# Side-chain changes in a minibinder against a thioesterase domain-containing protein

The target is a thioesterase domain-containing protein.

Target sequence: MSQPEHLRSDYRHFQPITTRWHDNDIYGHVNNVVYYGYFDSAVNAYLIERGGLDIHEGGVVGFVVSSSCDYFASIAFPDRIEVGLRVGKLGNSSVQYELAIFKQGEDEACAAGRFVHVFVDRESNRPVPIPEALRAALAELVVAG

Starting binder sequence: SIKDFKLEDFKKLSKKEQKQFLEYLKEQAIKNGFSEEETDSIMKFFADQPEFVFEFFKQELFN

Predicted complex (target, then binder):
Amino acid sequence: MSQPEHLRSDYRHFQPITTRWHDNDIYGHVNNVVYYGYFDSAVNAYLIERGGLDIHEGGVVGFVVSSSCDYFASIAFPDRIEVGLRVGKLGNSSVQYELAIFKQGEDEACAAGRFVHVFVDRESNRPVPIPEALRAALAELVVAG
Amino acid sequence: SIKDFKLEDFKKLSKKEQKQFLEYLKEQAIKNGFSEEETDSIMKFFADQPEFVFEFFKQELFN
């Protein structure tokens, strides 16, 4: 059997996420499309709170150019969950985020995702180097390969 | 040297030459730790702006 690849101890930052009644689909579980919203919220909360991303006045924004998710176990409202976050690759203008969903008290992930941001100038959409404050915050999450 | 090749030099290339050069830069990025999936996604996202793809790879390879 393969080893568990997505344990809580493998992640560097955790964002609590409140599941909502309407996150459940007709089958009684959180719909897969909602997972991307959880991931997106966790990444952007980190960038804002730890990295100083200025979503209103800043000249640099992160675009998601690629995303994927593997699903291992279902989640449902009113489960208490968090998104685990780590950085697999910190490039000059890009970041590969590795994300996972954990139910409260559980060490194995229910899902694992990957987002790729490219940081761009807000006006021109040209790729730009990651601003220093954001880079420093992201560097705290980098894991060896 | 590739690291001395500027955006202005890239813009002077024909469309065919630009495409070939970007594929070369993609190959170099893969050698430097990008996955093929990741590099393909970036090229697709900026497909209408080849100079943005050039700038992206140049920054990733040579800072």

All structures and binding outcomes here are predicted in silico, not measured.

## 1. E60R

Binder E60, in helix 4, lies against target G91 and N92 and hydrogen-bonds to the backbone of N92, S93 and S94 and to both serine side chains. With arginine, predicted affinity is far lower, and no reliable pose emerges. Arginine probably cannot replace the carboxylate as a hydrogen-bond acceptor.

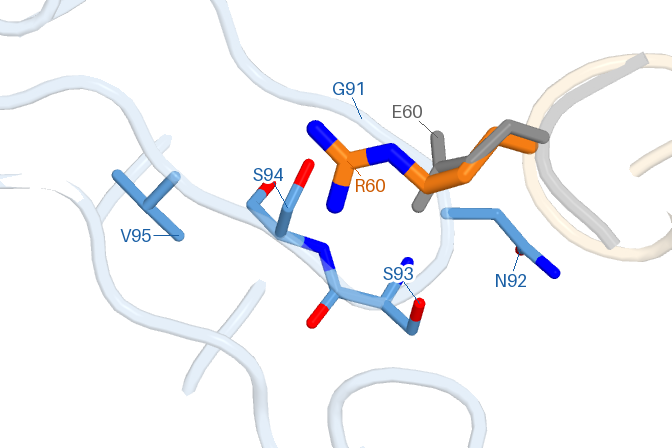
E60R laid onto the earlier pose near target G91 to V95, with the old side chain gray, the new one orange and target residues blue. In every panel, a dashed line is a polar contact in that particular model; the discussion ignores those that don't recur across predictions.

## 2. F46S

In binder helix 3, F46 covers target V118, V120 and P127. The serine variant ranks lower. S46 makes no lasting target contact, and binder F52 shifts from target N125 and R126 to V118. Serine seems too small to cover this nonpolar patch.

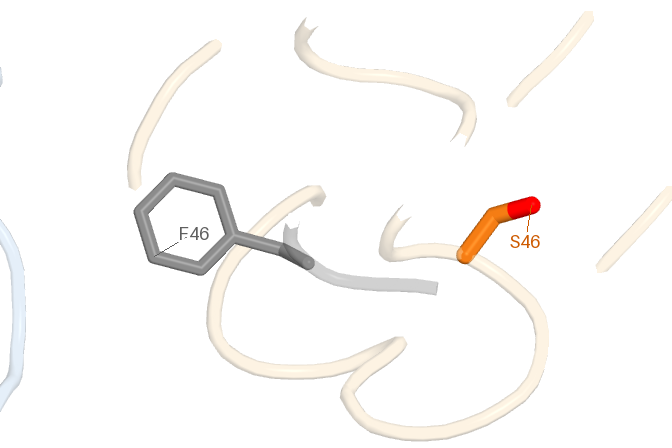
F46S, with the old binder laid onto the new pose and no target residue near enough to draw.

## 3. F56K

Binder F56, in helix 4, rests against target S94, V118 and P127. The predicted effect of lysine is strongly negative. The binder has no dependable placement, plausibly because burying a charge against valine and proline is costly.

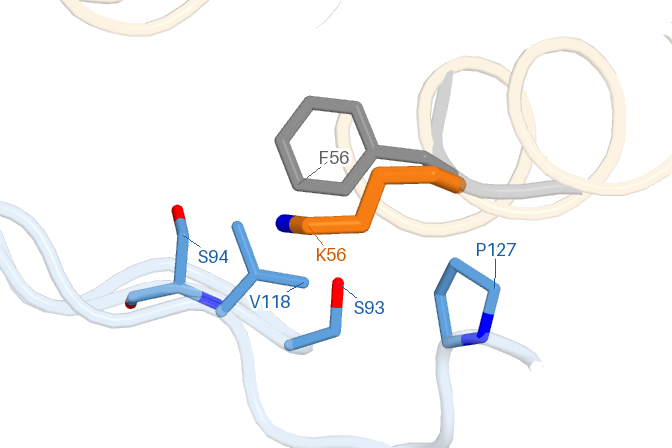
F56K laid onto the earlier pose beside target S93, S94, V118 and P127.

## 4. F56R

Arginine now replaces the same ring beside target S94, V118 and P127. This variant ranks far lower, and its pose is uncertain. Although flat like a ring, the guanidinium group is charged and likely suits this surface as poorly as lysine.

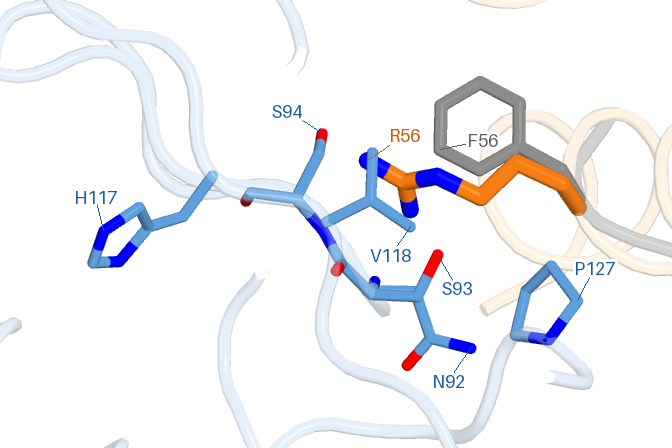
F56R overlaid on the earlier pose, with target residues including S94, V118 and P127.

## 5. S41G

Binder S41, in helix 3, only grazes target V65 and S66. Glycine leaves predicted affinity about the same, so the starting sequence remains the best design so far. G41 is equally peripheral, while binder E37 gains hydrogen bonds to target S66 and S68. The serine appears to contribute little in this design.

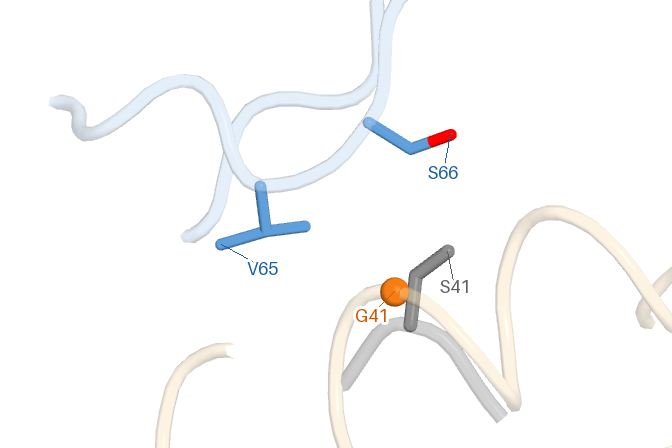
S41G beside target V65 and S66.

## 6. E60T

Threonine replaces binder E60, the hydrogen-bond partner of target N92 to S94. Predicted affinity is much lower. No trustworthy pose results, suggesting that a short, neutral side chain cannot reproduce the glutamate's network, even with a hydroxyl.

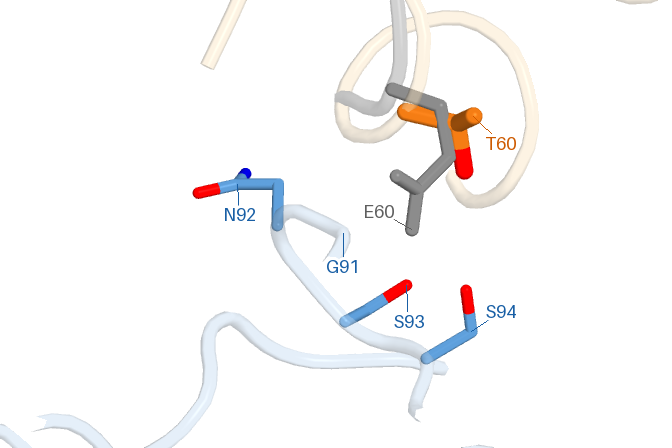
E60T placed on the earlier pose beside target G91 to S94.

## 7. F56L

Leucine takes the place of binder F56 against target S94, V118 and P127. The predicted effect is negative, and the binding geometry is unresolved. The loss is smaller than with lysine or arginine, so nonpolar character probably helps, with the ring's size and shape adding something more.

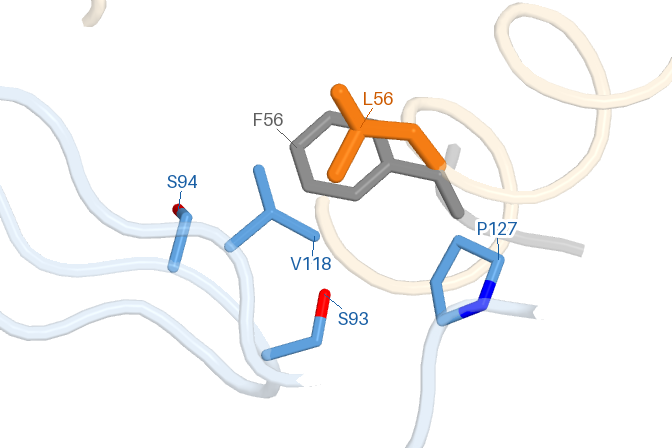
F56L with target S93, S94, V118 and P127.

## 8. F46Y

This change adds a hydroxyl to binder F46, which contacts target V118, V120 and P127. The variant ranks about level with the best design so far and is not kept. Y46 retains target P127 and hydrogen-bonds to the N125 backbone, which may offset the lost valine contacts.

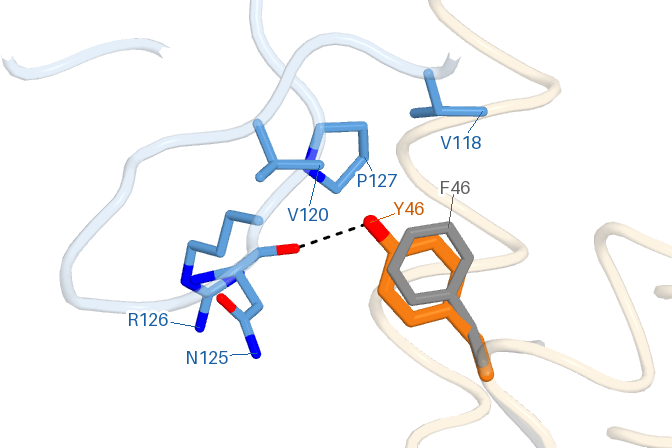
F46Y among target V118, V120 and N125 to P127.

## 9. F34Q

F34, in a binder loop, leans on target K89. Glutamine lowers predicted affinity and leaves the pose in doubt. The ring may cover the lysine's hydrocarbon stem better than a polar amide can.

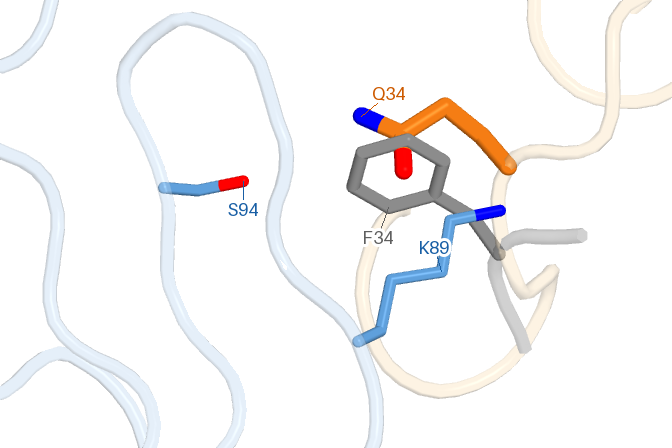
F34Q near target K89 and S94.

## 10. F45D

Binder F45, in helix 3, sits against the target strand residues F63 and V65. Aspartate has a large negative predicted effect. The complex cannot be modelled reliably, probably because a small, charged group replaces a ring on a hydrophobic surface.

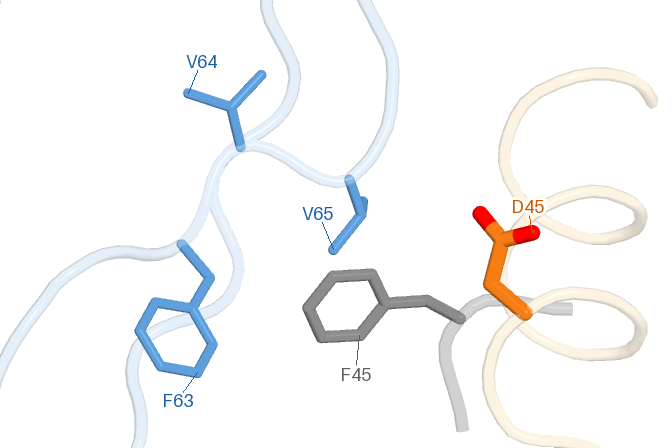
F45D laid onto the earlier pose beside target F63, V64 and V65.

## 11. F34E

Glutamate replaces binder F34 next to target K89. The variant ranks lower and has no convincing pose. A salt bridge is chemically possible, but this result and F34Q together suggest that the ring's packing matters more than charge pairing.

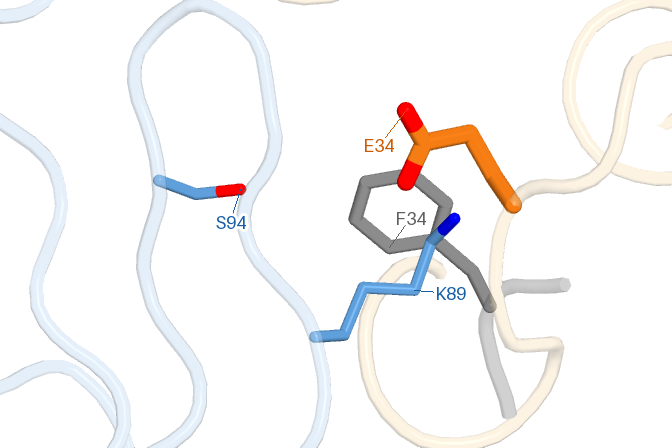
F34E near target K89 and S94.

## 12. E60H

Histidine stands in for binder E60, which hydrogen-bonds along target N92 to S94. Predicted affinity falls sharply, and the binder's placement is unclear. Like arginine and threonine, histidine lacks the carboxylate that this stretch of backbone and hydroxyl groups appears to favor.

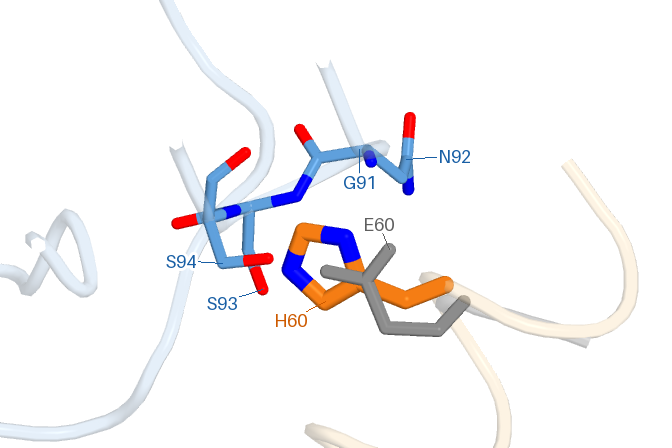
E60H overlaid on the earlier pose near target G91 to S94.

## 13. F46G

Glycine removes the binder F46 ring from target V118, V120 and P127. The predicted effect is negative. G46 has no persistent target contact, and binder F52 again trades target N125 and R126 for V118. As with serine, lost bulk is the likely cause.

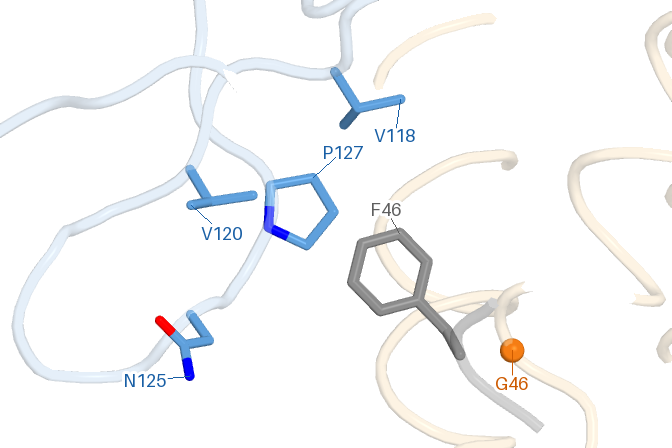
F46G with target V118, V120, N125 and P127.

## 14. E37K

Binder E37, in helix 3, only brushes target S66. With lysine, predicted affinity is far higher, and this variant becomes the best design so far. K37 hydrogen-bonds to the target S67 backbone. Binder S41 gains a hydrogen bond to the target V65 backbone, binder F45 reaches target V120, and binder N63 hydrogen-bonds to target N92, while binder E60 loses its bond to the target S93 side chain.

Lysine can donate a hydrogen bond to a backbone carbonyl, which glutamate cannot. That may seat helix 3 more snugly along the target strand.

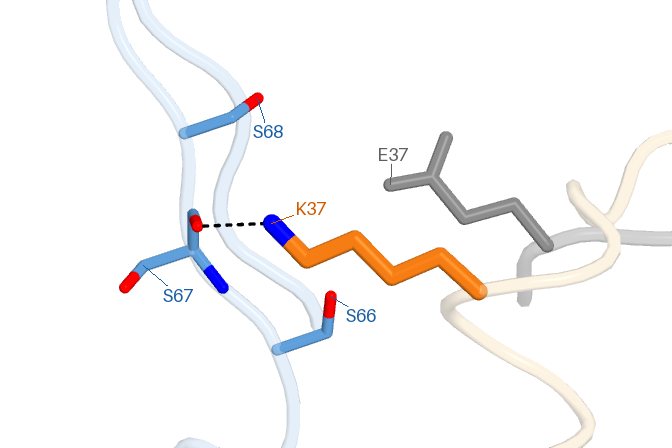
E37K beside target S66, S67 and S68.

## 15. E38I

In the E37K design, binder E38 in helix 3 touches target S66 and V116 and forms a salt bridge with R114. Isoleucine ranks far lower and is dropped. I38 contacts target Q96 and V116, but the salt bridge is gone. So are the hydrogen bonds from binder G33, K37 and S41 to target Q96, S67 and V65, respectively. The charge pair plausibly holds this part of the binder in register.

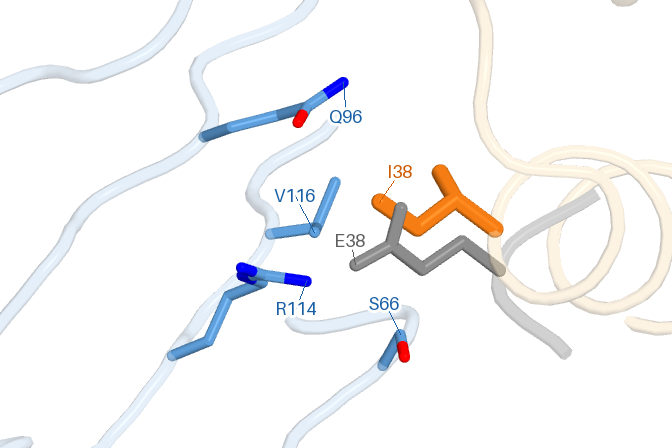
E38I among target S66, Q96, R114 and V116.

## 16. Q59G

Binder Q59, in helix 4, rests on target N92 in the best design so far. The predicted effect of glycine is positive, and the change is carried forward with E37K. G59 scarcely reaches target N92, and binder N63 loses its hydrogen bond to that residue. These contacts do not explain the gain.

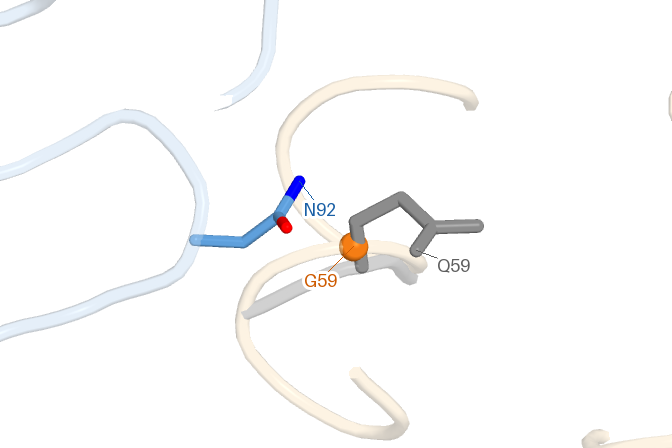
Q59G beside target N92.

## 17. E55Y

Binder E55, in helix 4, forms a salt bridge with target R126. The tyrosine variant ranks lower than E37K/Q59G and is not kept. Y55 lies against target R126 and P127, while binder F45 loses touch with target V120. The ring's packing apparently does not make up for the lost charge pair.

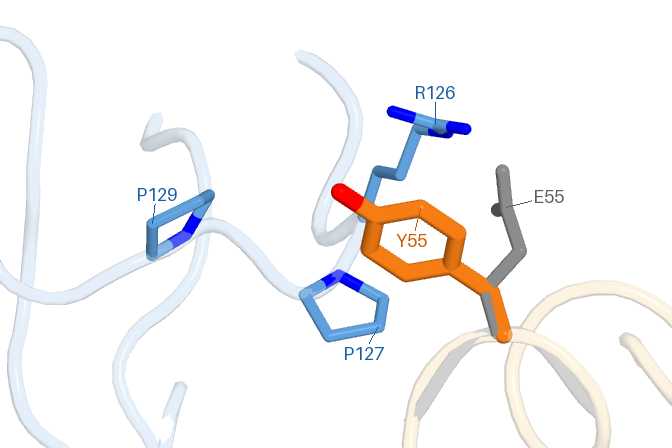
E55Y near target R126, P127 and P129.

## The final design and what the target favors

The best design overall is E37K/Q59G, which ranks far higher than the start and has a confidently predicted interface.

Final binder sequence: SIKDFKLEDFKKLSKKEQKQFLEYLKEQAIKNGFSEKETDSIMKFFADQPEFVFEFFKGELFN

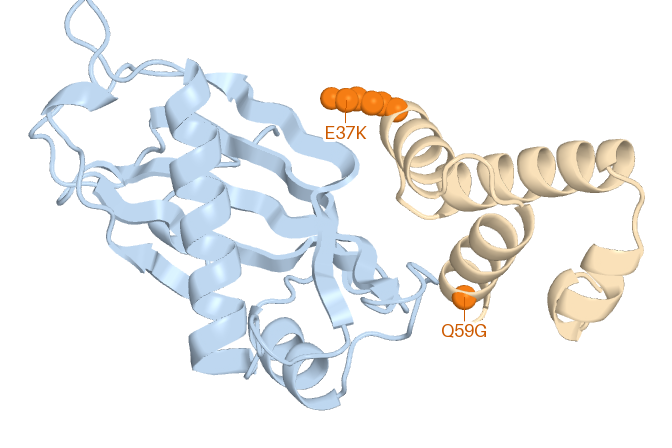
The final complex, with the target pale blue, the binder pale orange and the changes E37K/Q59G as orange spheres.

The predictions favor an aromatic core, with binder F45 on target F63, V65 and V120, and binder F46 and F56 around target V118 and P127. Position 46 tolerates tyrosine. Small residues at 46, aspartate at 45, and leucine or especially a positive charge at 56 are disfavored. Against target K89, binder position 34 does better with phenylalanine than with glutamine or glutamate.

Around that core, the predictions favor specific polar partners: binder E60 at target N92 to S94, binder K37 at the target S67 backbone, and binder E38 and E55 paired with target R114 and R126. Every tested replacement of these glutamates lowers predicted affinity, most severely at 38 and 60. Glycine is preferred to glutamine at binder position 59, for reasons the contacts leave open.